Nanobody variants against bacterial ribosomal protein uL23

The nanobody covers a largely hydrophobic surface of the bacterial large ribosomal subunit protein uL23. The surface comprises a short helix and a strand near the N-terminus, part of a neighbouring strand, the end of a second helix and a C-terminal loop bearing two phenylalanines. Charged side chains lie alongside these nonpolar groups.

Target sequence: MRDPRTIILAPIITEKSMYLKEKYNQVSFWVDPSANKIEIKKAVEDLFKVKVVDVQTIRVKGKPKGGFRNPGRTSIRKKAIVRLAEGQTIEFFETL

Starting nanobody sequence: QVQLVESGGGMVQPGGSLRLSCAASGFTIRDYWMSWVRRAPGKGPEWVSYIFWSNDFTIYADSVKGRFTISRDNAKNTLYLQMNSLKPEDTALYYCARIKKFVIGSFDYWGQGTQVTVSS

Structure prediction before any mutation:
């Protein structure tokens, strides 16, 4: 089993991702492009001590690289949108 | 014992650059989300930047975007803040902080801070 911190790379914190979290209990992460949904689910559950009921993944194109001699793109990035079970949450910001 | 020690502050003219360092001991910096936070005179704490598990995943306050760069060197167990194009508004005591339990804004350890003063 891979280290969960190599699977879950960072939270995605944007207006849209925070809206999805607030309204649909869906939390968005950048994940290792080689990770499958089972690995992502287990990693989130282990890191954040929550129950995950669904995982969606989205492949995102890499950025242009290499310049003149060996043009190409950076590695594909992968987003995961993770739905938490009812009554469970991951808080990225202090609550009052 | 967890300890964070900031250094690299000083006086600099507007438009100048400084690089802050934060030496960590008692834990492995690679395993934690880390942050720089600043406190200007007479003001409350203001987050400046966060770094997650890799140098590729960082966020910045709008006031410093494009000018500041957070990074870490896991081999040296050290966090950095490169500050370019400094402005008088950047004058503050800068703290290195460790994020508690993945809650942005919740810190379990920070240092004593290093003073940055930007003035003519």
């Amino acid at each position: 089993m891979r280290d969960p911190r190599t699977i879950i790379l960072a939270p995605i914190i944007t207006e849209k991702s925070m809206y999805l979290k607030e309204k649909y209990n869906q939390v968005s992460f950048w994940v290792d492009p080689s990770a499958n949904k089972i690995e992502i689910k287990k990693a989130v559950e282990d890191l954040f001590k929550v129950k995950v009921v669904d995982v969606q993944t989205i492949r995102v194109k890499g950025k242009p690289k290499g310049g003149f001699r060996n043009p190409g793109r950076t590695s594909i990035r992968k987003k995961a949108i993770v739905r938490l079970a009812e009554g469970q949450t991951i808080e990225f910001f202090e609550t009052l | 014992q967890v300890q964070l020690v900031e250094s690299g502050g000083g006086m600099v003219q507007p438009g100048g650059s400084l690089r802050l360092s934060c030496a960590a001991s008692g834990f492995t910096i690679r395993d934690y989300w880390m942050s720089w936070v600043r406190r200007a005179p007479g003001k409350g704490p203001e987050w400046v930047s966060y770094i997650f598990w890799s140098n590729d995943f960082t966020i910045y306050a709008d006031s410093v975007k494009g000018r500041f760069t957070i990074s870490r060197d896991n081999a040296k167990n050290t966090l950095y803040l490169q500050m370019n194009s400094l402005k008088p508004e950047d004058t503050a005591l800068y703290y290195c902080a460790r994020i508690k339990k993945f809650v942005i804004g919740s810190f379990d350890y920070w240092g004593q801070g290093t003073q940055v003063t930007v003035s003519s």

Residues are numbered sequentially along each chain, without an antibody numbering scheme. All structures and effects on binding described here are computed, and none is measured.

In the starting design, CDR1 residue D31 forms a salt bridge with target R5, and W33 rests against target P11 and F92. In CDR2, F52, W53 and F57 cover target I8 to P11 and nearby residues. In CDR3, F102 meets target L47 and F48, while V103 and I104 engage the target's C-terminal loop. Every substitution is in the nanobody. Each design is made from, and compared with, the baseline, meaning the best design so far.

Design 1. D31G, F102R and G105N are introduced together. D31 pairs with target R5, F102 lies against target L47 and F48, and G105 only grazes target E94. The predicted effect is negative, and the starting design remains the baseline. The variant cannot be placed reliably, so its contacts are unknown. Losing a salt bridge and bringing a charge to a nonpolar patch are both plausible costs.

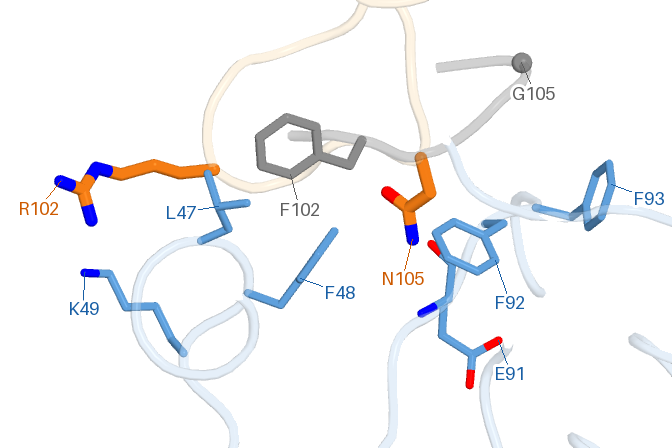
F102R and G105N overlaid on the baseline pose near target L47, F48 and F93, with old side chains gray, new ones orange and target residues blue. The close-ups each come from a single predicted structure, whose polar contacts are dashed; some don't hold up in repeat predictions, and the text doesn't count them.

Design 2. D31Y replaces the salt-bridge partner of target R5, and I104L alters a residue that touches target F92 and F93 and shares a backbone hydrogen bond with the former. This design is predicted to bind far better, and both substitutions pass into the baseline. Y31 lies against target R5, while L104 keeps the hydrogen bond and the packing with target F93. An aromatic ring may suit the arginine, and leucine may fit the loop more comfortably, but the two contributions are not separated.

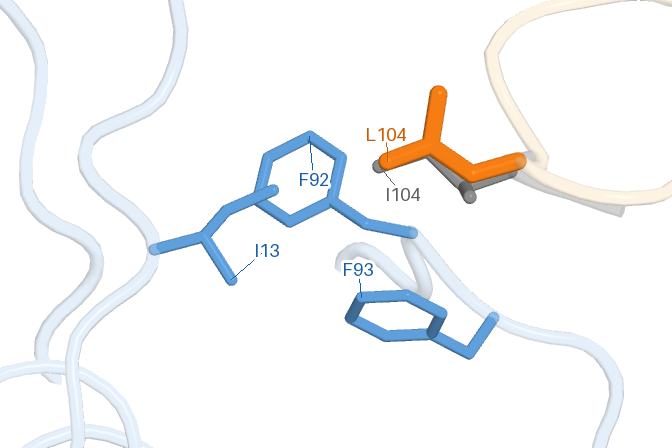
I104L beside target I13, F92 and F93.

Design 3. F52M removes the ring that covers target A10 and P11. The result is expected to be a much weaker binder and is set aside. No dependable binding geometry emerges. Aromatic faces often stack well on proline, and a flexible methionine probably cannot supply the same flat surface.

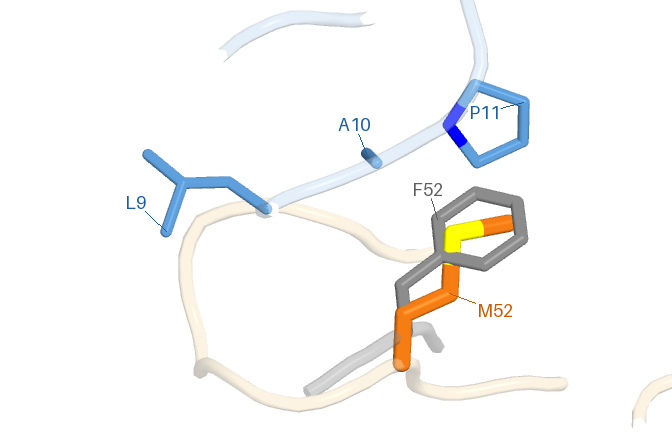
F52M beside target L9, A10 and P11.

Design 4. Y31D and L104I restore two starting residues, and V103K accompanies them. In the baseline, Y31 contacts target R5, V103 contacts target F93 and E94, and L104 engages target F92 and F93. The predicted effect is strongly negative, so the baseline stands. D31 regains its salt bridge and I104 adds a backbone hydrogen bond to target E94, but K103 only brushes the loop. Reversing design 2 and loosening the packing at position 103 may both contribute.

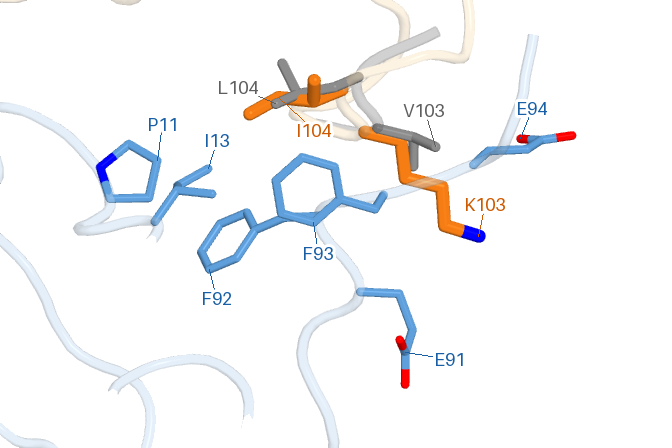
L104I and V103K with target P11, I13 and E91 to E94.

Design 5. R30H replaces a CDR1 arginine that forms a salt bridge with target D3. Predicted binding is essentially unchanged, and the nanobody retains R30. H30 makes no lasting contact with the target, which suggests that the salt bridge contributes little, as is common for ion pairs that compete with water.

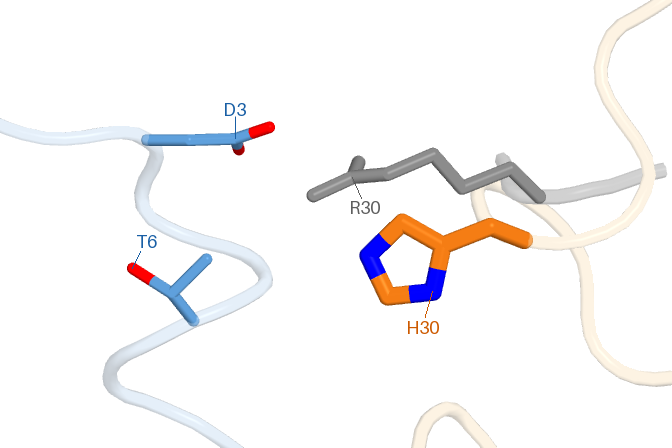
R30H near target D3 and T6.

Design 6. F102R and V103Y change adjacent CDR3 residues, the first touching target F48 and the second target F93 and E94. The variant is predicted to bind much worse, and neither substitution is kept. Its position on the target is uncertain. As in design 1, arginine may be a poor match for the hydrophobic helix end, although the bulk of tyrosine could also interfere.

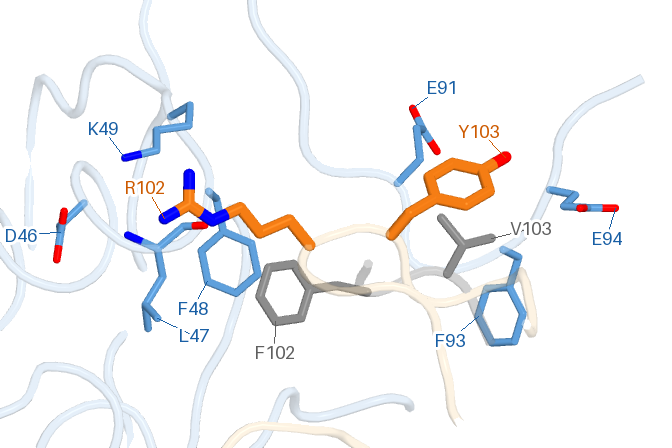
F102R and V103Y overlaid on the baseline pose near target L47, F48, F93 and E94.

Design 7. S106D replaces a small, neutral CDR3 residue that sits against target E94. A weaker binder is expected, and serine stays. D106 still touches target E94, bringing two negative charges close together, and their repulsion is the likely cause.

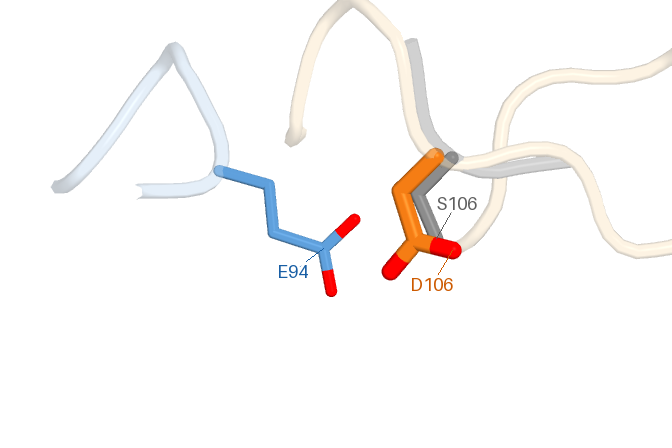
S106D beside target E94.

Design 8. V103K alone replaces the valine lying against target F93 and E94. The predicted effect is negative, leaving the baseline as it is. K103 makes only glancing contact with target E91 to E94 and forms no salt bridge with either glutamate. Compact packing appears to be worth more here than a complementary charge on a long, mobile side chain.

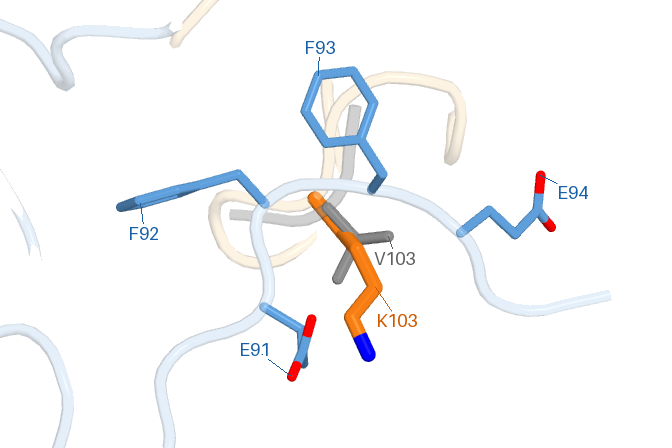
V103K alongside target E91, F92, F93 and E94.

Design 9. L104I is paired with S106A. L104 bonds to the backbone of target F92 and touches target F93, while S106 meets target E94. The pair is predicted to bind far worse and is dropped. Both new residues keep the same partners, so the contacts do not explain the loss. Branching closer to the backbone at position 104, or the missing hydroxyl at 106, could matter.

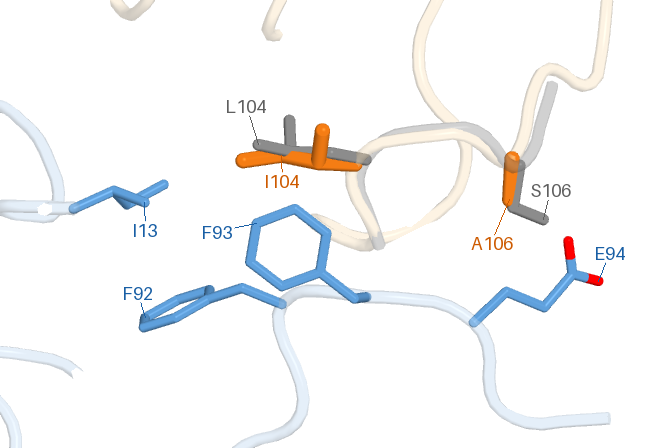
L104I and S106A with target I13, F92, F93 and E94.

Design 10. F52L alters the ring over target A10 and P11, and L104R alters the leucine beside target F92 and F93. The predicted effect is large and negative, and neither is carried forward. The complex is too uncertain for contacts to be assigned. A need for an aromatic residue at position 52 would agree with design 3, but a charge beside the target's phenylalanines may also be costly.

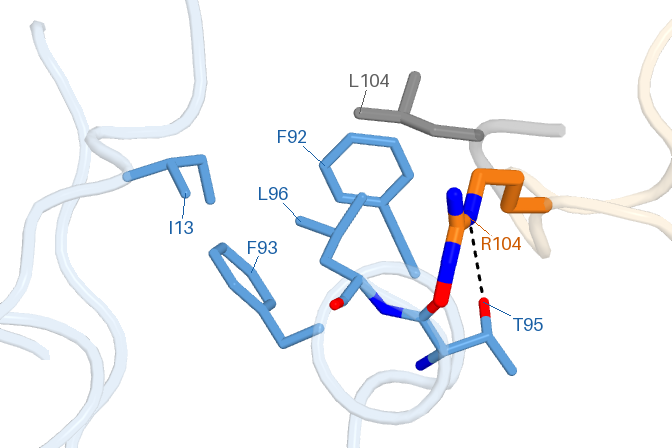
L104R near target I13, F92, F93, T95 and L96.

Design 11. Y31G, V103Y and L104F are combined. Y31 rests on target R5, V103 on target F93 and E94, and L104 on target F93. This combination is expected to be a far weaker binder, so the baseline holds. No reliable pose is obtained. Glycine removes the side chain that meets the arginine, and two larger rings may crowd the target loop, though no single cause is isolated.

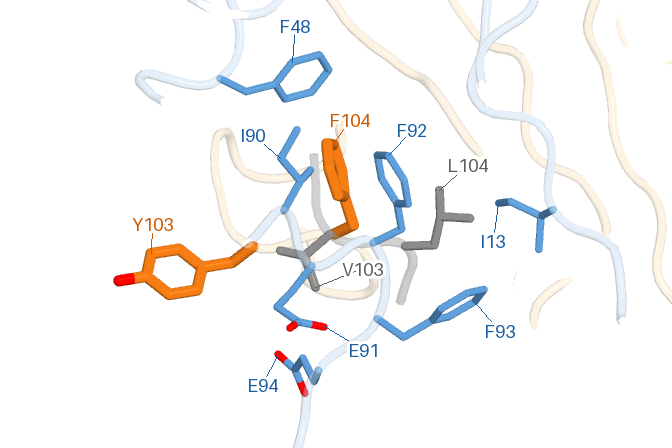
L104F and V103Y overlaid on the baseline pose near target I13, F48 and I90 to E94.

Design 12. W53P replaces a tryptophan that spans target R5, I8, L9 and L47. The design is predicted to bind much worse and is not retained. Its binding mode is unresolved. Proline offers far less surface, lacks a backbone NH and restricts the chain, so it may both remove packing and distort CDR2.

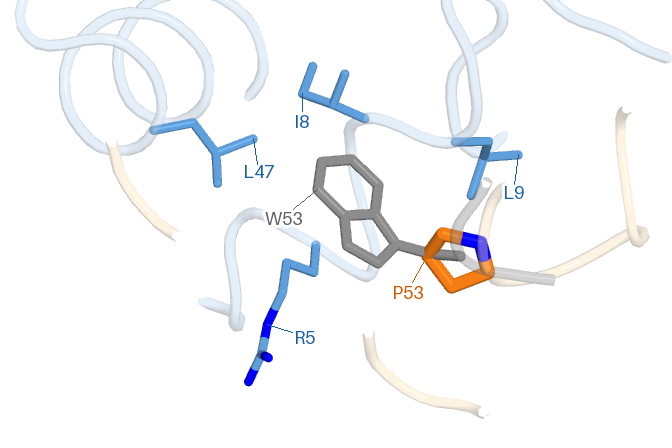
W53P among target R5, I8, L9 and L47.

Design 13. V103K, L104I and S106A change three residues that together contact target F92, F93 and E94. A strongly negative effect is predicted, and all three are discarded. K103 touches target E94 but loses the packing with target F93, I104 additionally reaches target I13, and A106 stays against target E94. The liabilities of designs 8 and 9 seem to persist despite the added contact.

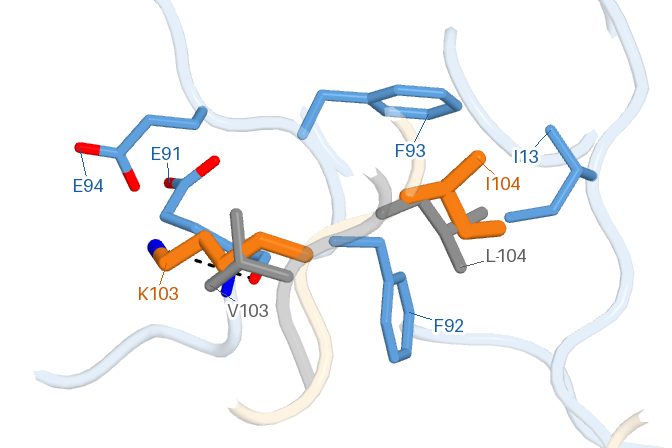
L104I and V103K with target I13 and E91 to E94.

Design 14. W53F is combined with K101G and F107Y. W53 touches target R5, I8, L9 and L47, whereas K101 and F107 in CDR3 have no persistent target partner. The variant is predicted to bind better and becomes the baseline with all three substitutions. F53 lies against target R5 and L9 and gains a backbone hydrogen bond with the latter, while F102 now reaches target L47. G101 and Y107 still make no stable contact. The smaller ring may let CDR2 settle against the target strand, although indirect effects of the CDR3 changes are also possible.

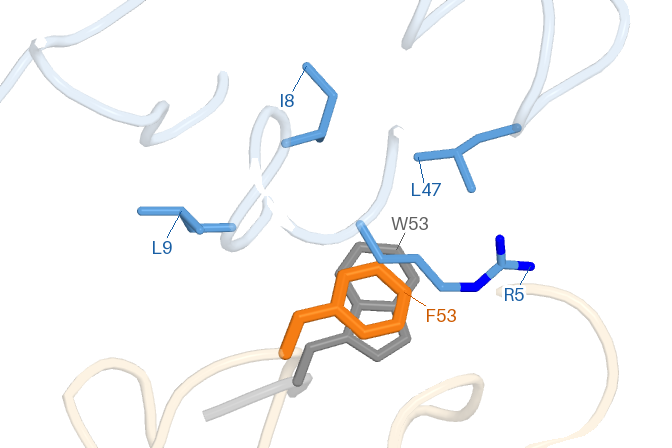
W53F among target R5, I8, L9 and L47.

Design 15. W33Y, F102Y and S106A are made together. W33 covers target P11 and F92, F102 covers target L47 and F48, and S106 adjoins target E94. A much weaker binder is expected, and the baseline is unchanged. The new contacts cannot be determined with confidence. Both tyrosines would bring hydroxyl groups toward nonpolar surfaces, which may be unfavorable, and the loss of serine could add to the cost.

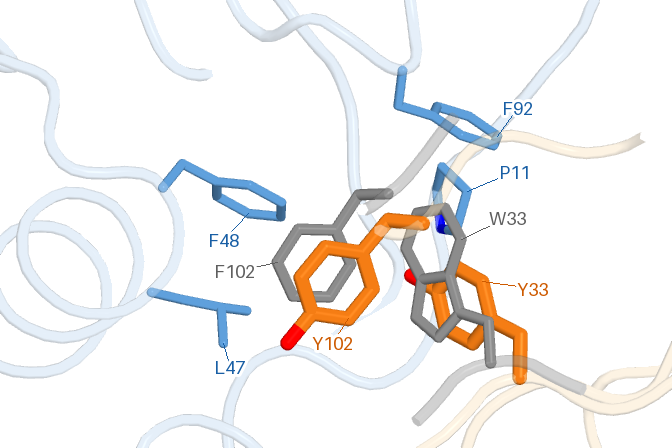
F102Y and W33Y with target P11, L47, F48 and F92.

Design 16. V103K and L104I replace the two residues that pack against target F93, with V103 also touching target E94 and L104 bonding to target F92. The predicted effect is strongly negative, so valine and leucine remain. K103 contacts target E91, F93 and E94, and I104 adds a backbone hydrogen bond to target E94, which leaves the loss unexplained by contacts. V103K alone costs less in design 8, hinting that isoleucine adds a penalty, although the baselines differ.

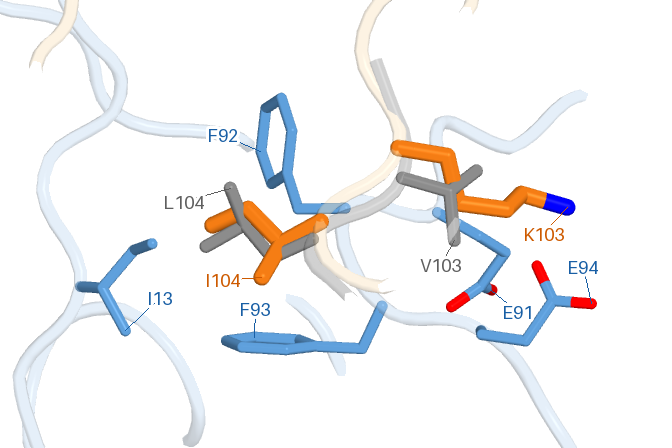
L104I and V103K beside target I13, E91, F92, F93 and E94.

Design 17. Y31H changes a residue that lies against target R5 and makes a backbone hydrogen bond to it. The design is expected to be a stronger binder, and histidine enters the baseline. H31 preserves both interactions, so the contacts offer no clear reason for the gain. Its smaller ring may simply fit better beside the arginine.

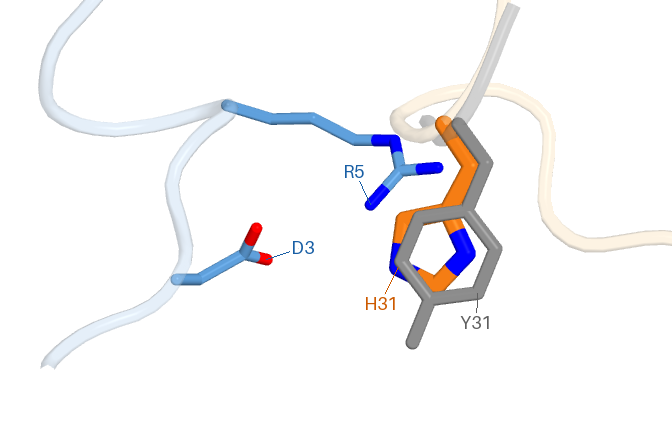
Y31H near target D3 and R5.

Design 17 is the best overall and is predicted to bind far better than the starting design, with a confidently modelled interface. Relative to the start, it carries D31H, W53F, K101G, I104L and F107Y.

Final nanobody sequence: QVQLVESGGGMVQPGGSLRLSCAASGFTIRHYWMSWVRRAPGKGPEWVSYIFFSNDFTIYADSVKGRFTISRDNAKNTLYLQMNSLKPEDTALYYCARIKGFVLGSYDYWGQGTQVTVSS

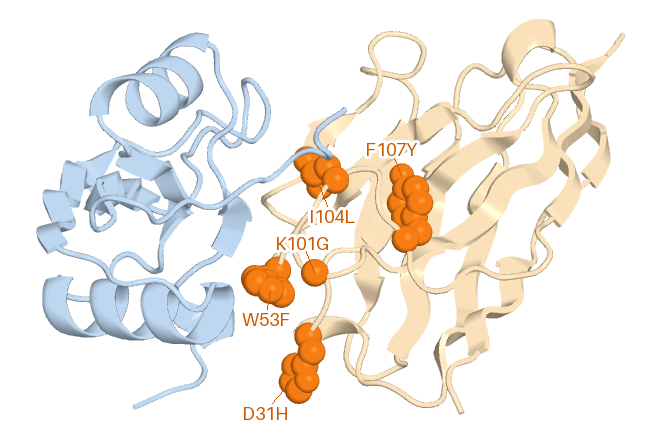
The final complex, with the target pale blue, the nanobody pale orange and side chains that differ from the start shown as orange spheres.

Over the target's N-terminal helix and strand, the predictions favor a set of rings. Histidine is preferred at nanobody position 31 beside target R5, and phenylalanine at 52 over target A10 and P11. Position 53 accommodates tryptophan or phenylalanine, the latter appearing in the best design with a backbone hydrogen bond to target L9. W33 bridges target P11 and F92. F57, which is never varied, covers target L9, A10, W30 and R77. The salt bridge from nanobody R30 to target D3 appears dispensable.

In CDR3, the predictions favor nonpolar side chains of particular shapes: F102 against target L47 and F48, a compact V103 against target F93 and E94, and L104 against target F93 with its backbone bonded to target F92. A small, neutral S106 hydrogen-bonds to target E94 in the final model.

Single substitutions argue against methionine at nanobody position 52, proline at 53, lysine at 103 and aspartate at 106. Arginine at 102, tyrosine at 103, isoleucine at 104 and alanine at 106 recur in designs predicted to bind worse, though only in combination with other changes. Overall, the predictions favor closely fitted aromatic and aliphatic packing, supported by backbone hydrogen bonds, over added charge.